Biochemist: The target is a DUF4440 domain-containing protein from Actinomycetes, with this sequence: MRENDEVGQVLELERQLQRAETRRDRSRLVALLADDFVEIGASGVVWTKQSILELLGGESTADGIIEVHDLSGRILDVGVVLVQWTSRRSGRRARRSSIWRRTSDGWELVHHQGTPVVDGPPDRTG

The starting minibinder is: MDDKDLKGYSPEQKRIIRARRKYIKKLWEEWKKLVKIAREIEKEIKKLPKGSKKRKELEKLLEKVEEKKVEIDNILDPM

Modelled complex:
Amino acid sequence: MRENDEVGQVLELERQLQRAETRRDRSRLVALLADDFVEIGASGVVWTKQSILELLGGESTADGIIEVHDLSGRILDVGVVLVQWTSRRSGRRARRSSIWRRTSDGWELVHHQGTPVVDGPPDRTG
Amino acid sequence: MDDKDLKGYSPEQKRIIRARRKYIKKLWEEWKKLVKIAREIEKEIKKLPKGSKKRKELEKLLEKVEEKKVEIDNILDPM
């Protein structure tokens, strides 16, 4: 029972994190990001919790909506869930992985990494 | 970011790495400045009647500032 609930809970948190309202809500982000959170960005830049809070707090509608595709999760160990998905934002695609860790009150994101997808010509419907 | 993680690189490789680090730092500082400018423009827009000529002019300026922010975001491309 807890296992199915946990993966589902983590997948919902990953989706929420991609929504503009969550990304602009500093107190919500502080709760979702582990204090030791690290992201490896597509440029190879290492982002910390503080720098991600600054970046997301400065986003606007011009950045575009993040589409979440092929979202899946699996338990790596007790209280540790790996999430994988593909993002699309303003014509850019990236394959992404996240590691979530259970806390006393829920879950926190410990690691995120995106790898840009270099595609051929865009799909006409796309 | 200090030089400890550059141990073992050639002098030429170290120059390239340092140049890239400096470039990324400059982009991040410029991005933060653009965020402040956009917020200032947004505050002025809110003081003006919806549809007024001056408000429309500021909305176009904000759009250009936001476009520059997005150009930097595309280079930095975090989560």

Structural biologist: The structures and outcomes here are computed by a model, so they are plausible but unconfirmed by measurement.

Biochemist: The first step is D77M, in the binder's C-terminal tail. What does Asp77 touch, and what happens?

Structural biologist: It rests on the target's Ala42, hydrogen-bonds to it backbone to backbone, and forms a salt bridge with the target's Arg96. Predicted binding is about unchanged, so the mutation is dropped. Methionine keeps the Ala42 contacts and reaches the target's Pro116, perhaps offsetting the lost salt bridge.

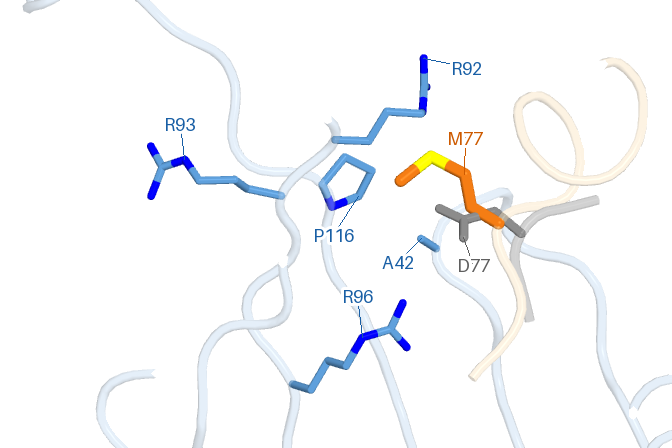
D77M near target Ala42, Arg96 and Pro116, with the old side chain gray, the new one orange and target residues blue. In every panel, a dashed line is a polar contact in that particular model; the text counts only contacts that most of the models share.

Biochemist: What about P78E, next door?

Structural biologist: Pro78 lies against the target's Trp47 and Leu55. Computed binding goes down sharply, and the model cannot place the binder reliably. A charged carboxylate probably suits that hydrophobic surface poorly.

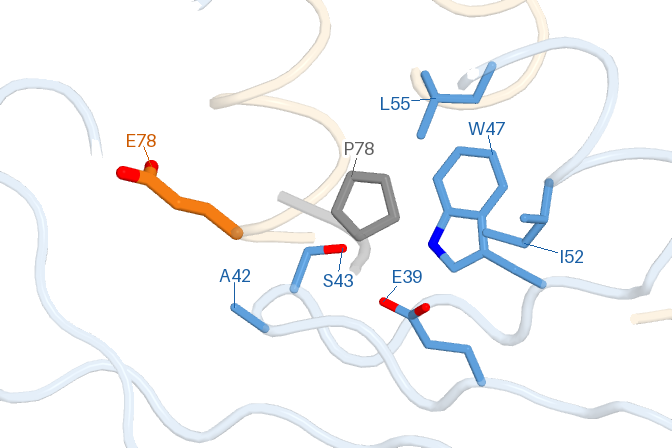
P78E overlaid on the earlier pose, near target Trp47, Ile52 and Leu55.

Biochemist: And D77Q, at the aspartate that pairs with the target's Arg96?

Structural biologist: This ranks higher and becomes the working design. Glutamine keeps the Ala42 contacts and also touches the target's Ser43 and Arg92. The salt bridge seems dispensable, and a longer, neutral but polar side chain may fit this edge better than aspartate or methionine.

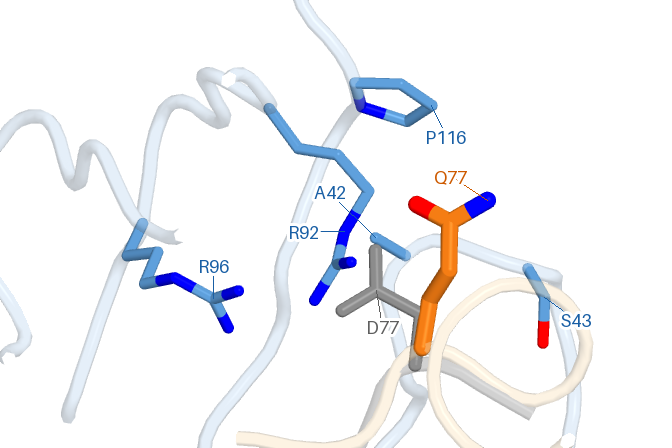
D77Q with target Ala42, Ser43, Arg92 and Arg96.

Biochemist: How does L76A fare, at the end of the binder's third helix?

Structural biologist: Leu76 leans on the target's Trp47, and its backbone hydrogen-bonds to the target's Ser43. Predicted binding is much weaker, with no dependable pose. A methyl group is probably too short to cover the tryptophan ring.

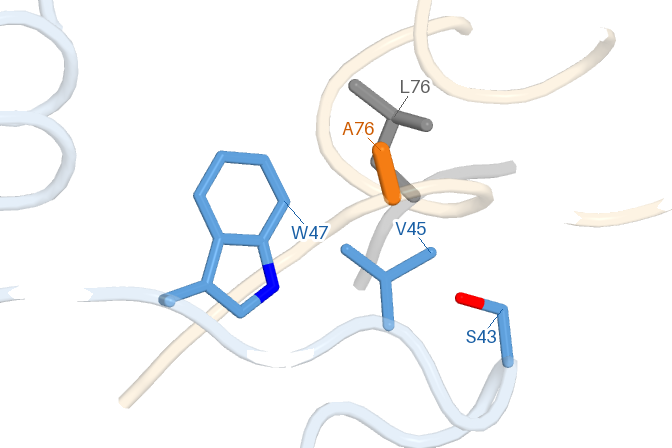
L76A with target Ser43, Val45 and Trp47.

Biochemist: In the second helix, what does W28R do?

Structural biologist: The binder's Trp28 spreads across the target's Trp47, Ser51, Glu54 and Leu55. Arginine is predicted to destabilize the complex greatly, leaving the binder's placement uncertain. It could in principle pair with Glu54, but that apparently cannot replace a broad aromatic face.

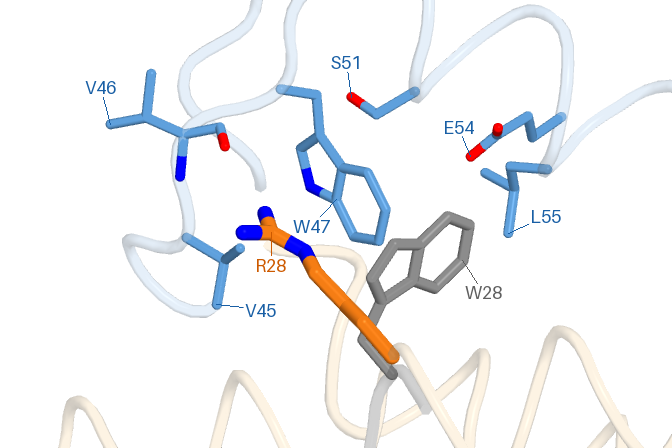
W28R overlaid on the earlier pose, near target Trp47, Ser51, Glu54 and Leu55.

Biochemist: L76G changes the leucine lying on the target's Trp47. What follows?

Structural biologist: The design ranks far lower, again without a trustworthy pose. Glycine can loosen a helix, but helix-friendly alanine fails too, so the missing hydrophobic side chain is the likelier cause.

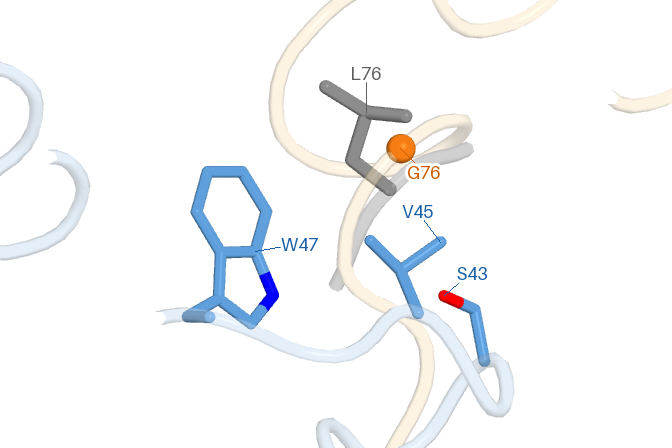
L76G overlaid on the earlier pose, near target Ser43, Val45 and Trp47.

Biochemist: D73K reverses a charge in the third helix. What is near it?

Structural biologist: Asp73 sits close to the target's Asp63, negative beside negative. Computed binding goes up, and Lys73 joins Gln77 in the working design. Lysine forms salt bridges with the target's Glu59 and Asp63 and touches its Leu55. Turning repulsion into attraction probably outweighs being near the target's positive Arg23 and Arg89.

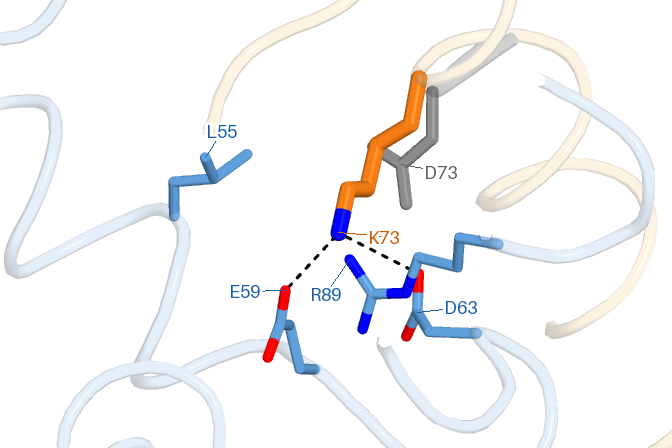
D73K with target Leu55, Glu59, Asp63 and Arg89.

Biochemist: What happens with W31Y/Q77G/P78Y?

Structural biologist: Beforehand, Trp31 in the second helix contacts the target's Glu54, Leu55 and Gly58, Gln77 its Ala42 and Ser43, and Pro78 its Trp47 and Leu55. Predicted binding is stronger, and all three enter the working design.

Tyr31 rests on Leu55 and hydrogen-bonds to its backbone, while the Gly77 backbone bonds to Trp47. Tyr78 contacts the target's Trp47, Ile52, Leu55, Leu56 and Glu59, hydrogen-bonds to Glu59 and Arg89, and bonds through its backbone to Arg96. The binder's Leu76 gains backbone pairing with Ala42 and Ser43, while its Lys73 leaves Glu59 and the nearby arginines. Glycine's flexibility may let the tail seat the tyrosine, but no single mutation can take the credit.

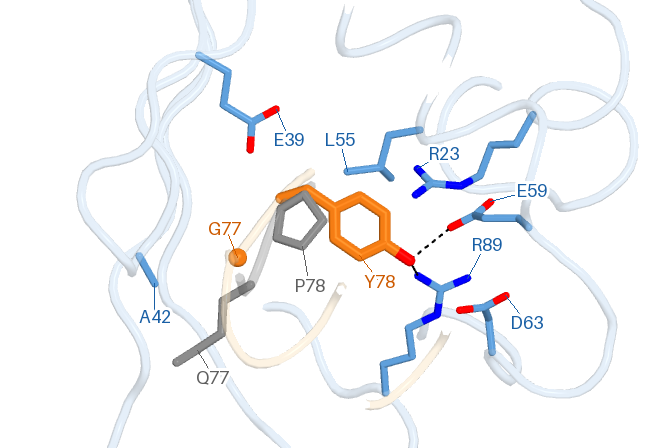
P78Y and Q77G with target Ala42, Leu55, Glu59 and Arg89.

Biochemist: Then comes Y31F/N74D/Y78W. What is being replaced?

Structural biologist: Both tyrosines, with the packing and hydrogen bonds just described, and Asn74 in the third helix, which touches and hydrogen-bonds to the target's Arg92. Computed binding goes down steeply, and no convincing pose emerges. Losing the hydroxyls or forcing in a bulkier ring could be responsible, though neither can be separated from the added charge.

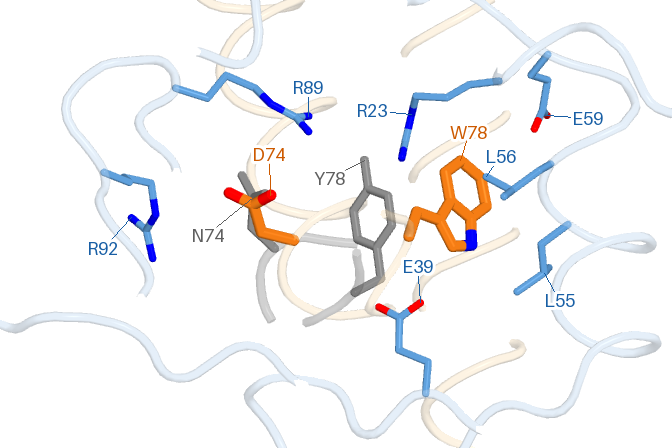
Y78W and N74D with target Leu55, Glu59, Arg89 and Arg92.

Biochemist: And E66I/L76A/Y78F?

Structural biologist: Glu66, in the third helix, hydrogen-bonds to the target's Ser60, while Leu76 and Tyr78 both contact its Trp47. This combination ranks far lower, with the binding geometry unresolved. L76A is already very costly alone in an earlier design, so this says little about phenylalanine at 78.

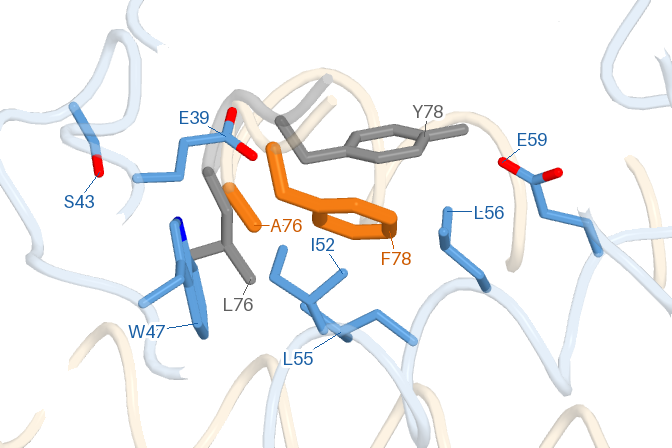
Y78F and L76A with target Ser43, Trp47, Leu55 and Glu59.

Biochemist: V35P falls within the second helix. How does it turn out?

Structural biologist: Val35 sits against the target's Gly58. The swap is predicted to destabilize the complex severely. Proline makes no lasting target contact, and the binder's Met79 loses the target's Phe37. Lacking a backbone NH, proline probably distorts the helix carrying the binder's Trp28 and Tyr31.

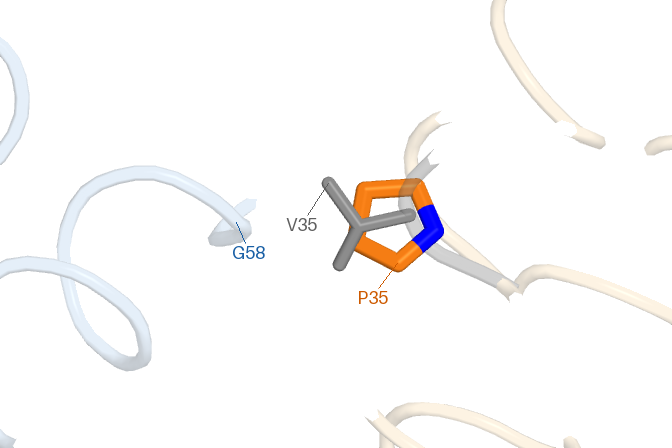
V35P with target Gly58.

Biochemist: What about E66S, at the glutamate bonded to the target's Ser60?

Structural biologist: Predicted binding is far weaker. Serine touches the target's Ala62 and hydrogen-bonds to its Asp63 instead. The binder's Lys69 and Lys73 gain salt bridges, but its Val70, Asn74 and Leu76 lose contacts with the target's Ala62, Arg92 and Ala42, respectively. Glutamate's reach may help hold the helix in position.

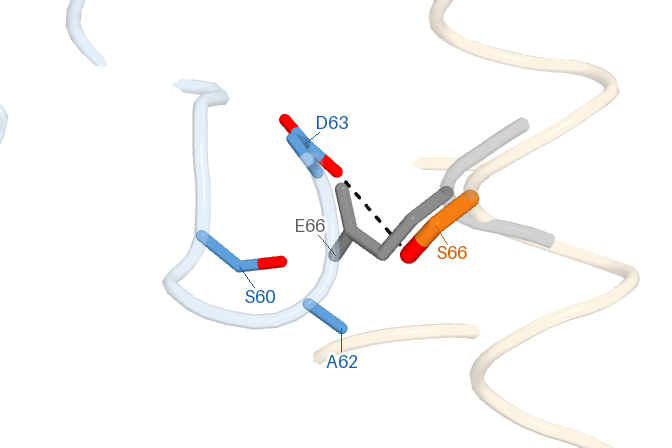
E66S with target Ser60, Ala62 and Asp63, the old binder overlaid on the new pose.

Biochemist: N74V puts a branched hydrocarbon in place of an amide. Does that matter?

Structural biologist: Asn74 both touches and hydrogen-bonds to the target's Arg92. With valine, computed binding goes down. The packing stays, but the hydrogen bond goes, and the binder's tail shifts, with Leu76 losing its backbone pairing to the target's Ala42 and Ser43. A polar partner for Arg92 probably steadies this end of the helix.

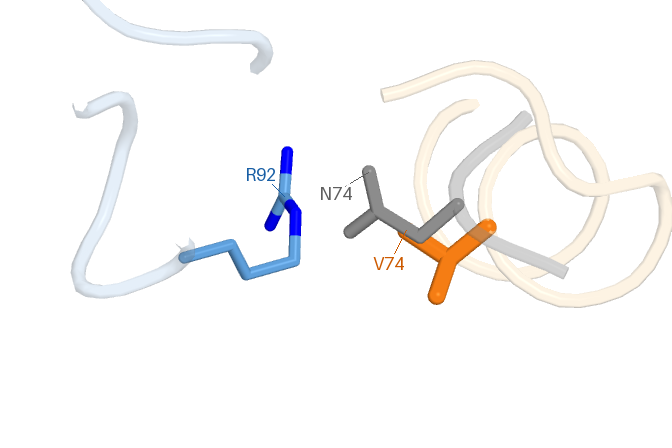
N74V with target Arg92.

Biochemist: What does Y78K do?

Structural biologist: Tyr78 spans the target's hydrophobic patch around Trp47 and bonds to its Glu59 and Arg89. The variant ranks much lower. Lysine finds no stable contact, and the binder's Leu76 and Gly77 lose backbone hydrogen bonds. As with glutamate earlier, a flexible, charged chain seems a poor substitute for a ring here.

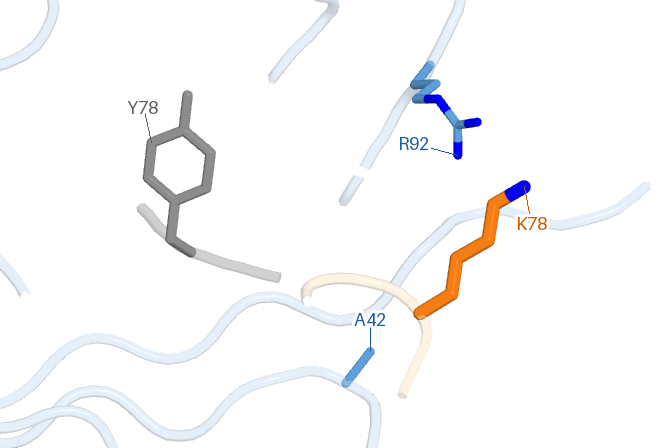
Y78K with target Ala42 and Arg92, the old binder overlaid on the new pose.

Biochemist: How about E66D/L76R/Y78R?

Structural biologist: Glu66 bonds to the target's Ser60, and Leu76 and Tyr78 cover its Trp47. Predicted binding is much weaker, and the model settles on no clear arrangement. Arginines on a hydrophobic patch near the target's own arginines are plausible culprits, though shortening Glu66 could contribute.

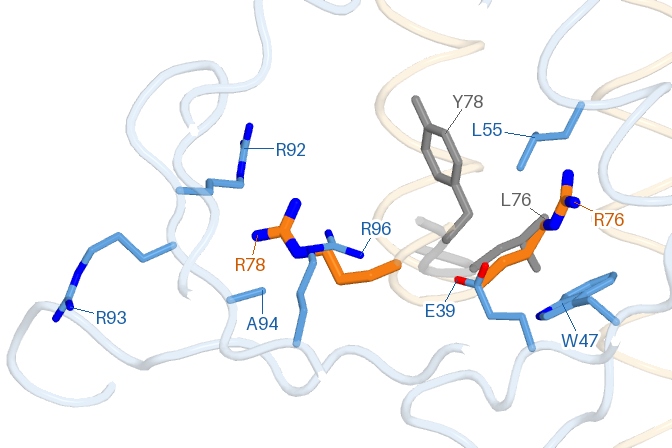
Y78R and L76R with target Trp47, Leu55, Arg92 and Arg96.

Biochemist: And K26E/G77D/Y78A?

Structural biologist: Lys26, in the second helix, has no regular target contact. Gly77 bonds through its backbone to the target's Trp47, and Tyr78 covers the adjoining patch. Together the mutations are predicted to destabilize the complex greatly. Glu26 also stays clear of the target, Asp77 returns to the target's Ala42, and Ala78 touches only Trp47. Losing the ring is a likely cause, though it is not isolated here.

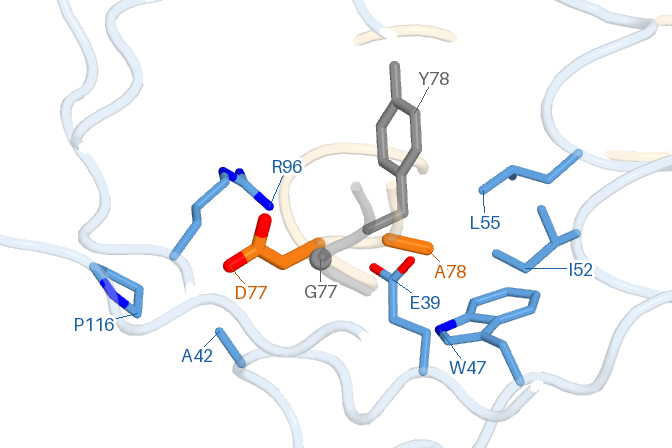
Y78A and G77D with target Ala42, Trp47, Ile52 and Leu55.

Biochemist: Which design is best overall?

Structural biologist: The working design from the eighth step, carrying W31Y/D73K/D77G/P78Y relative to the start. It ranks far higher than the starting design, and its interface is modelled with confidence. Its sequence is: MDDKDLKGYSPEQKRIIRARRKYIKKLWEEYKKLVKIAREIEKEIKKLPKGSKKRKELEKLLEKVEEKKVEIKNILGYM

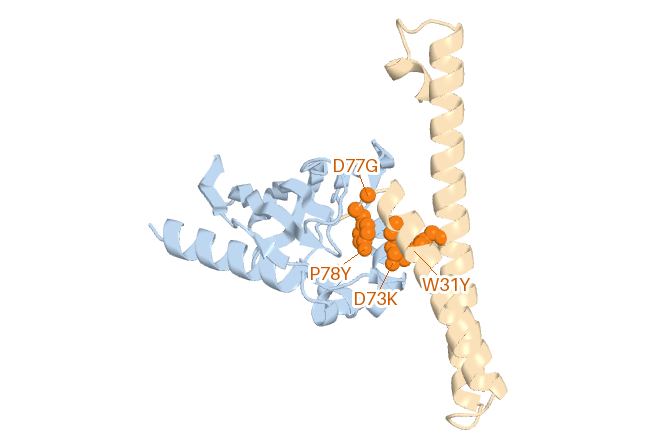
The whole final complex, with the target pale blue, the binder pale orange and side chains that differ from the start as orange spheres.

Biochemist: So what does this target want from a binder?

Structural biologist: The predictions favor covering the target's Trp47 and Leu55 with large hydrophobic side chains: the binder's Trp28, Leu76 and Tyr78, whose hydroxyl can also meet polar neighbors. Tyr31 and Gly77 accompany that arrangement, though their separate contributions are unknown. The binder's Met79 nestles among the target's Leu17, Phe37, Ile52 and His112, but no step tests it.

Around that core, the predictions favor lysine at binder position 73 facing the target's Asp63, glutamate at 66 reaching its Ser60, and asparagine at 74 bonding to its Arg92. They argue against charged residues at binder positions 28 and 78, a small residue at 76 or 66, an acid at 73, valine at 74, and proline at 35 in the second helix.